# Reading a nanobody interface, mutation by mutation

The starting design is a 123-residue nanobody modelled against a bacterial protein containing an Activator of Hsp90 ATPase homologue 1/2-like C-terminal domain. Its CDR3 loop lies between the target's helices and strands, with CDR1, CDR2 and some framework residues alongside. Every structure and binding outcome here comes from a model, and none is measured.

Target: MTGIYHSTFVIERIYDATPVRVFKAFSDEKAKAMWFGGPADVITSGQSFDFRIGGHETQAGLWPDGRKTEFDCLYYDIEPNQRIVYTYEMKINGERMSVSLAAIEIFAEGSKTRLKLTEQGAYFDGPDGAKGREHGTNWLMDKLGASLAAPVPA

Starting nanobody: QVQLVESGGGLVQAGGSLRLSCAASGRTSSIQLSAWFRQAPGKEREFVAAVTRRGGTNYADSVKGRFTISRDNAKNTVFLQMNSLKPEDTAVYYCAALNLDMSGSLTLATTYWGQGTQVTVSS

Numbering is sequential along each chain, not by an antibody scheme. All mutations are in the nanobody, and each variant is compared with the parent sequence, the best design so far.

## 1. L33->V

L33, in CDR1, packs against target R67. What is the net effect of L33->V on binding?

A large predicted loss, with no reliable pose. Valine may be too short to reach the arginine's hydrocarbon stem.

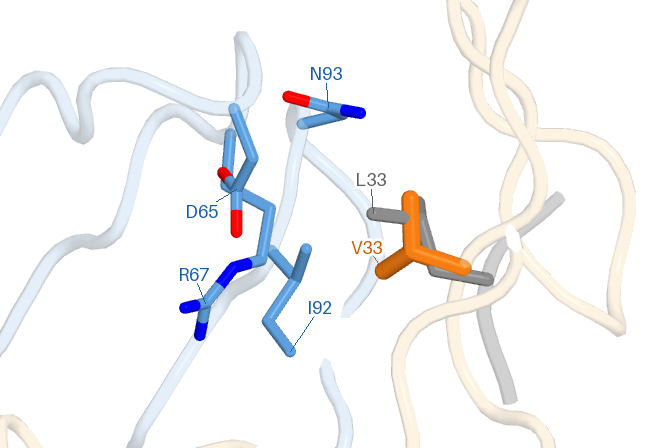
L33->V near target D65, R67 and I92, with the old side chain gray, the new one orange and target residues blue. These views use one predicted model apiece and draw its polar contacts as dashes; some don't hold up in repeat predictions, and the text doesn't count them.

## 2. A109->K

A109, in CDR3, grazes target D65 and R67. Suppose A109->K is said to make a better binder: does the model agree?

No, it predicts worse binding and settles on no pose. A long, positive side chain may sit poorly beside R67.

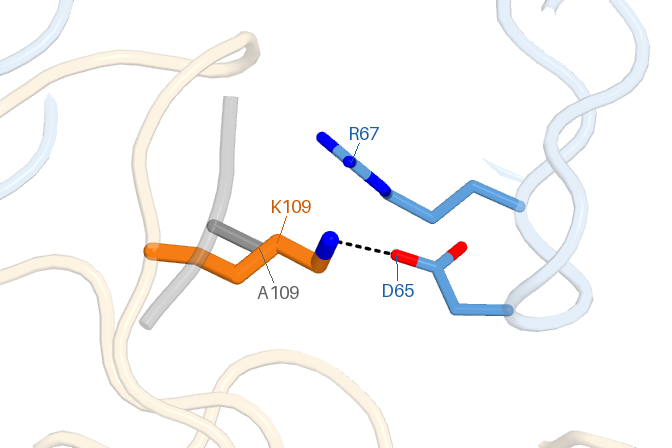
A109->K near target D65 and R67.

## 3. L33->I and A109->M

Both original residues border target R67. Do L33->I and A109->M improve recognition?

No, predicted recognition worsens sharply, and placement is uncertain. Leucine's shape may matter as well as its greasiness, though either mutation could be responsible.

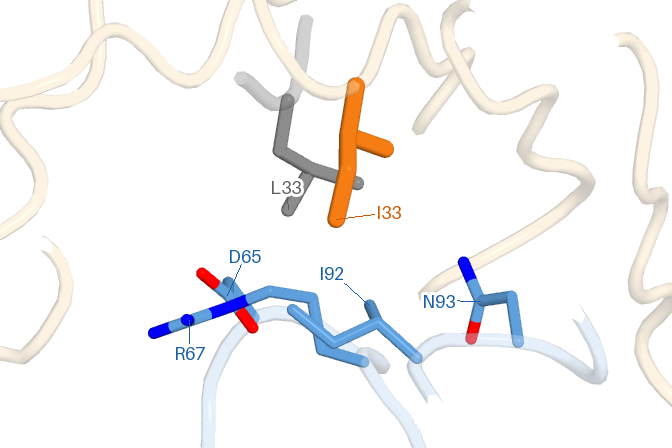
L33->I near target D65, R67 and I92.

## 4. T52->R and S105->I

T52, in CDR2, rests on target I92. S105, in CDR3, touches target F36 and hydrogen-bonds to Q59. Do T52->R and S105->I damage the interface?

Yes, predicted binding suffers badly, and no trustworthy pose emerges. Both replacements are larger, so crowding is plausible.

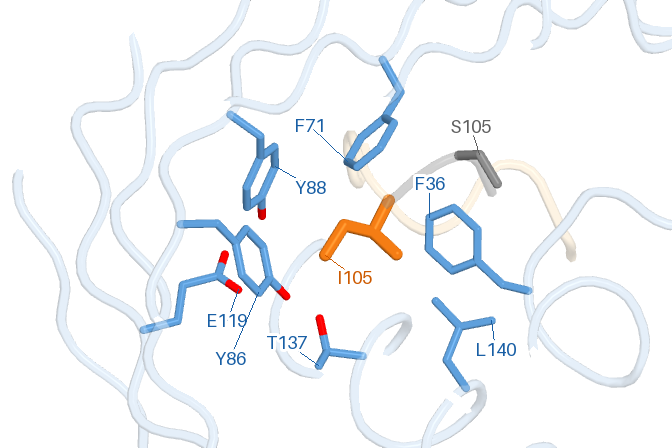
S105->I near target F36, F71 and L140.

## 5. L100->W and D101->S

In CDR3, L100 leans on target R67, and D101 on the target's helical G132 and H135. Would L100->W with D101->S raise or lower binding?

Lower it, the model predicts. Without a dependable pose, the added bulk and lost charge are both suspects.

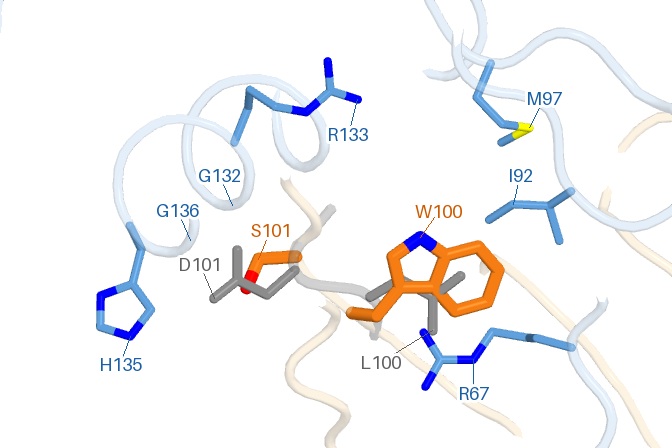
L100->W and D101->S near target R67, G132 and H135.

## 6. S29->Y

S29, in CDR1, brushes target D128. What does S29->Y do to binding overall?

The prediction is a net loss, with the pose unresolved. So faint an original contact does little to explain it.

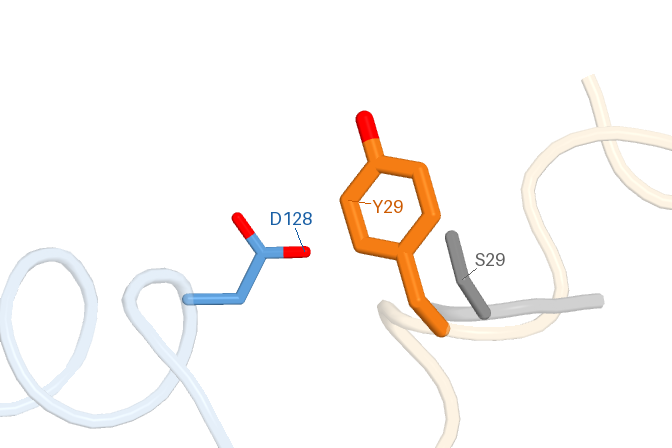
S29->Y near target D128.

## 7. D101->G

D101->G removes the side chain lying against target G132 and H135. Is this a better binder?

No, it is predicted to bind worse and has no clear placement. Aspartate probably helps seat the loop on the helix.

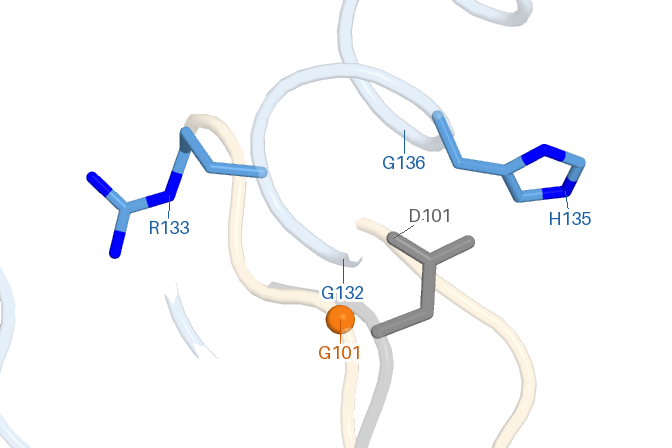
D101->G near target G132 and H135.

## 8. L106->Q

L106, in CDR3, packs against target W139 and L140. Does L106->Q improve recognition?

Yes, predicted recognition improves, and this becomes the parent sequence. Glutamine keeps both contacts and hydrogen-bonds to the backbone of target G37, while nanobody S105 gains a bond to target F36's backbone. A polar tip seems to suit this edge of a hydrophobic patch.

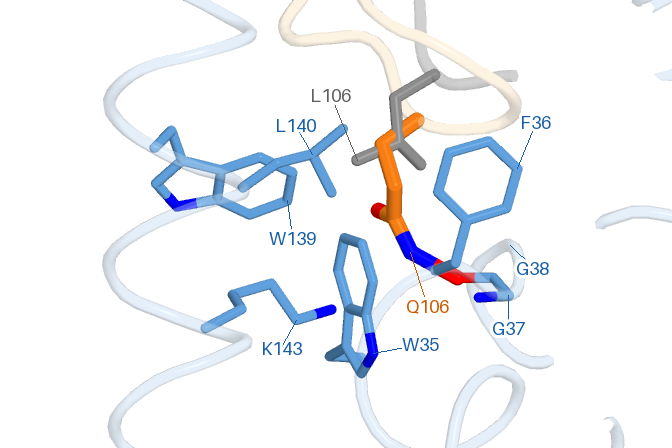
L106->Q near target G37, W139 and L140.

## 9. S103->A

S103, in CDR3, touches target G136 and hydrogen-bonds to T137. Does S103->A harm the interface?

No, it is predicted to benefit binding and is carried forward. Alanine gives up the bond and nestles against target G136 and W139. Burying a hydroxyl here may cost more than its bond repays.

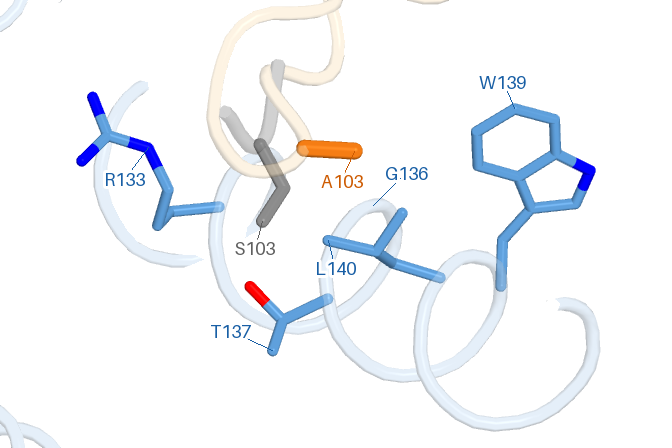
S103->A near target G136, T137 and W139.

## 10. L100->R, D101->N, M102->I and Q106->V

In the parent sequence, L100 contacts target R67, D101 bonds to H135, M102 packs among M90, I92, M97 and R133, and Q106 bonds to the backbone of F36 and G37. Would these four mutations raise or lower binding?

Lower it steeply, by prediction, leaving no credible pose. Valine cannot make glutamine's side-chain bonds, but the blame cannot be pinned on one mutation.

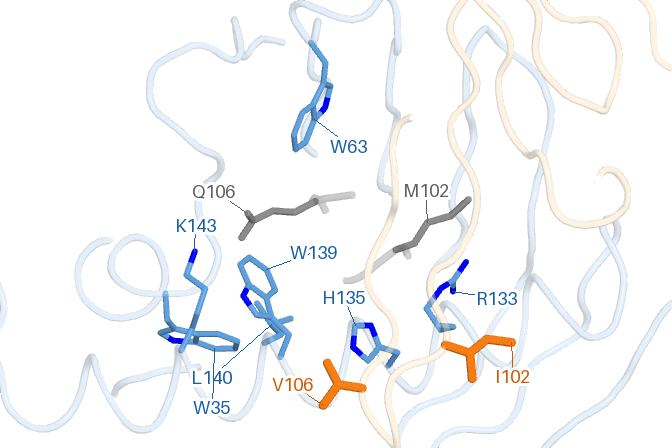
Q106->V and M102->I laid onto the earlier design's pose, near target W63, R133 and W139.

## 11. D101->R, S105->A, T107->R and L108->F

Along CDR3, D101 bonds to target H135, S105 to F36 and Q59, and T107 to R67, while L108 rests on W139. What is the net effect of all four mutations?

A large predicted loss. Those hydrogen bonds disappear. A105 now meets target W139, R107 meets P39 and F108 meets H135, suggesting a displaced loop.

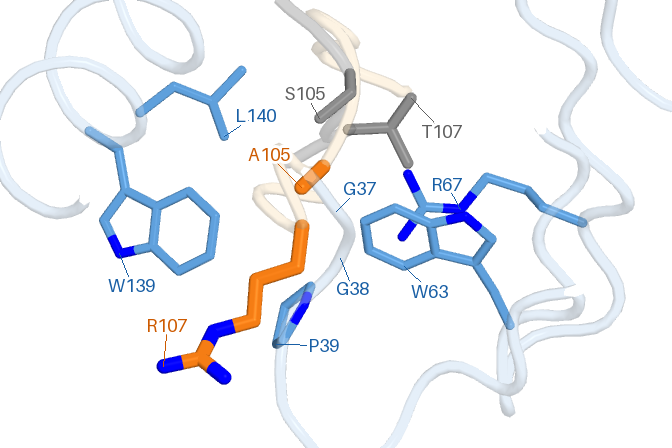
T107->R and S105->A near target P39, R67 and W139, with the old binder laid onto the new pose.

## 12. S30->I

S30, in CDR1, only skims target D128. Does S30->I make a better binder?

No, predicted binding is about equal, so the parent sequence stays. Nanobody Q32 gains a bond to target D125, but isoleucine remains peripheral, which probably explains the tolerance.

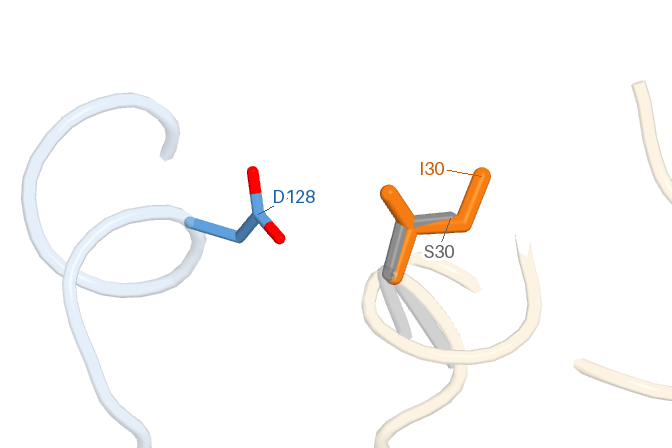
S30->I near target D128.

## 13. G104->L

G104, in CDR3, lightly touches target F36, F71, M90 and L140. Does G104->L improve recognition?

No, predicted recognition falls sharply. Leucine packs against target F36, F71, Y88 and L140, but its neighbors A103 and S105 lose their contacts with target W139 and F71, respectively. Filling the pocket may push the loop out of place.

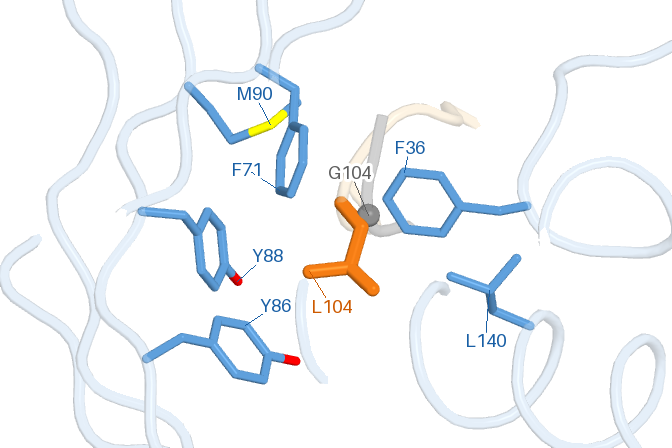
G104->L near target F36, F71, Y88 and L140.

## 14. T107->I

T107 packs against and hydrogen-bonds to target R67. Does T107->I damage the interface?

Yes, the model predicts severe damage. Isoleucine contacts target W63, R67 and T69 without the bonds, and nanobody S105 no longer packs on target F36. The extra bulk may dislodge the loop.

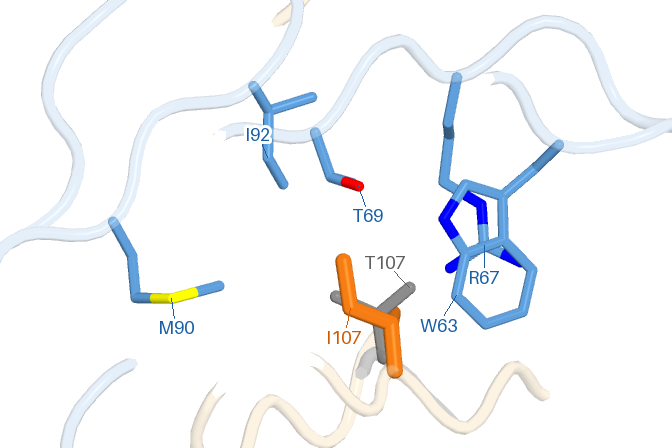
T107->I near target W63, R67 and T69.

## 15. L33->G, N58->Y, A103->T and G104->M

L33 contacts target R67, and CDR2's N58 bonds to target G66's backbone. A103 rests on target G136 and W139, and G104 faces the F36/F71 pocket. Would these mutations raise or lower binding?

They are expected to lower it greatly, and no convincing pose remains. Lost packing at 33 and crowding in CDR3 could both contribute.

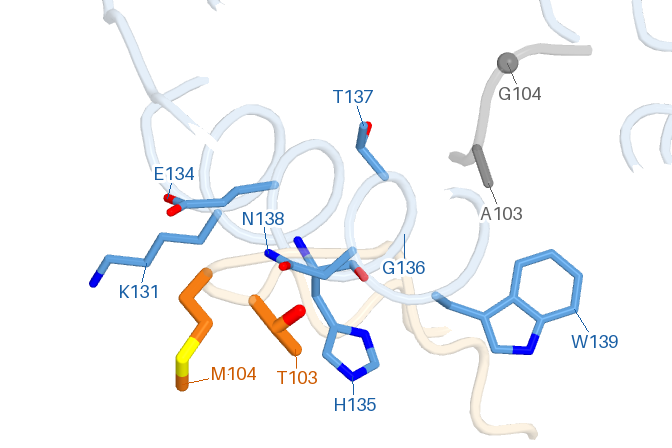
G104->M and A103->T laid onto the earlier design's pose, near target H135, G136 and W139.

## 16. S30->I, G55->T, S105->P and T107->G

S30 skims target D128, and CDR2's G55 skims target E95. S105 bonds to target F36 and Q59, and T107 to target R67. What is the combined effect?

A predicted net gain, and all four join the parent sequence. T55's backbone bonds to target E95, P105 packs against F36, Q59 and F71, and G107 lets go of R67. Proline may stiffen the loop while glycine makes room, though no mutation can be credited alone. The R67 bonds appear dispensable here, which points to bulk as the trouble with T107->I.

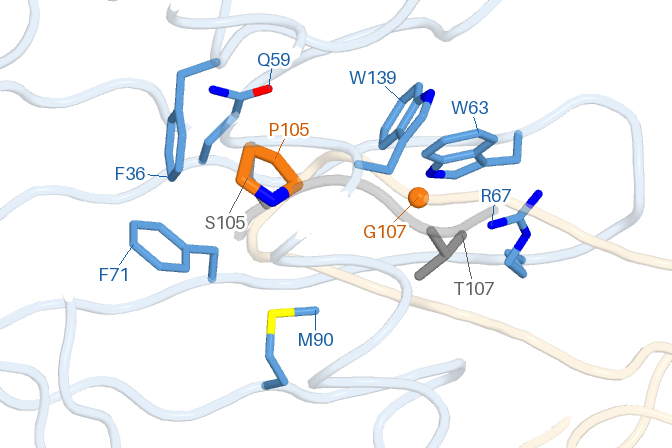
S105->P and T107->G near target F36, Q59, R67 and F71.

## 17. Q32->S and N99->K

Q32, in CDR1, grazes target D125, D128 and G129, while CDR3's N99 has no lasting contact. Is the variant with Q32->S and N99->K a better binder?

Yes, it is predicted to bind better, and both are kept. Neither new residue steadily touches the target, and nanobody R53 loses its salt bridge to target D125, so the contacts leave the gain unexplained.

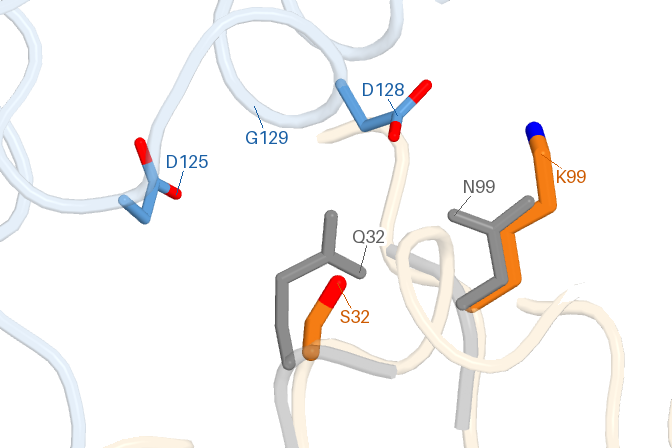
Q32->S and N99->K near target D125, D128 and G129.

## 18. G104->P and Q106->L

G104 lightly touches target F36, F71 and M90. Q106 bonds to target K143 and the backbone of W35, F36 and G37. Do G104->P and Q106->L improve recognition?

No, predicted recognition is about unchanged, and the parent sequence stands. P104 packs against target F71, Y88, M90 and R133, while L106 loses the hydrogen bonds. Compact proline may fit where leucine does not, offsetting that loss.

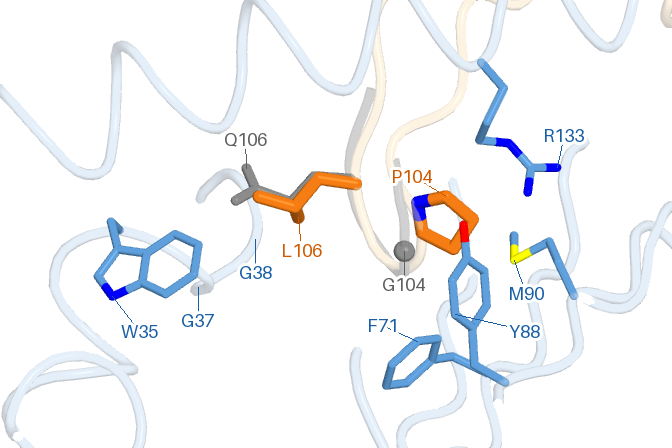
G104->P and Q106->L near target G37, F71, Y88 and M90.

## What this target wants

Variant 17 is the best overall, with a confidently modelled interface and far better predicted binding than the start. It carries S30->I, Q32->S, G55->T, N99->K, S103->A, S105->P, L106->Q and T107->G.

Final nanobody: QVQLVESGGGLVQAGGSLRLSCAASGRTSIISLSAWFRQAPGKEREFVAAVTRRTGTNYADSVKGRFTISRDNAKNTVFLQMNSLKPEDTAVYYCAALKLDMAGPQGLATTYWGQGTQVTVSS

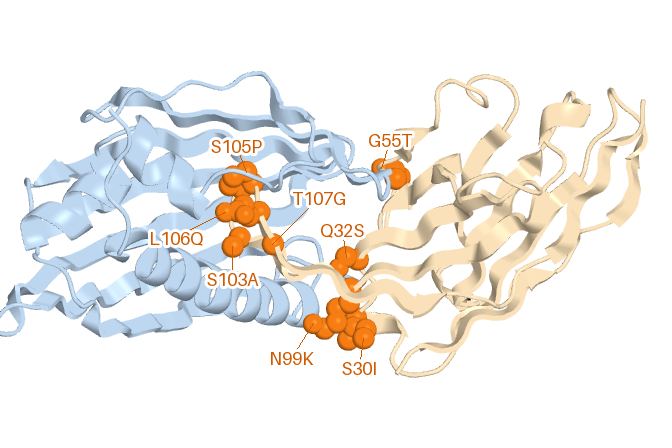
The whole final complex, with the target pale blue, the binder pale orange and side chains that differ from the start as orange spheres.

The predictions favor a compact CDR3 against the target's helices and aromatic pocket: aspartate at 101 beside H135, alanine at 103 against G136, glycine or perhaps proline at 104, and glutamine at 106 bonding to the W35–G37 backbone. Proline at 105 and glycine at 107 are favored as part of a group.

Around that core, the modelled interface keeps hydrophobic L33, L100 and M102 against target R67, and L108 against target W139. F37, F47 and L98 cover target D65, while CDR2 supplies polar partners, notably R54 for target E95 and N58 for target G66.

The predictions argue against shortening L33, stripping D101 of its side chain, or adding bulk at 29, 104, 107 or 109. Extra contacts seem to help only when the rest of the loop stays seated.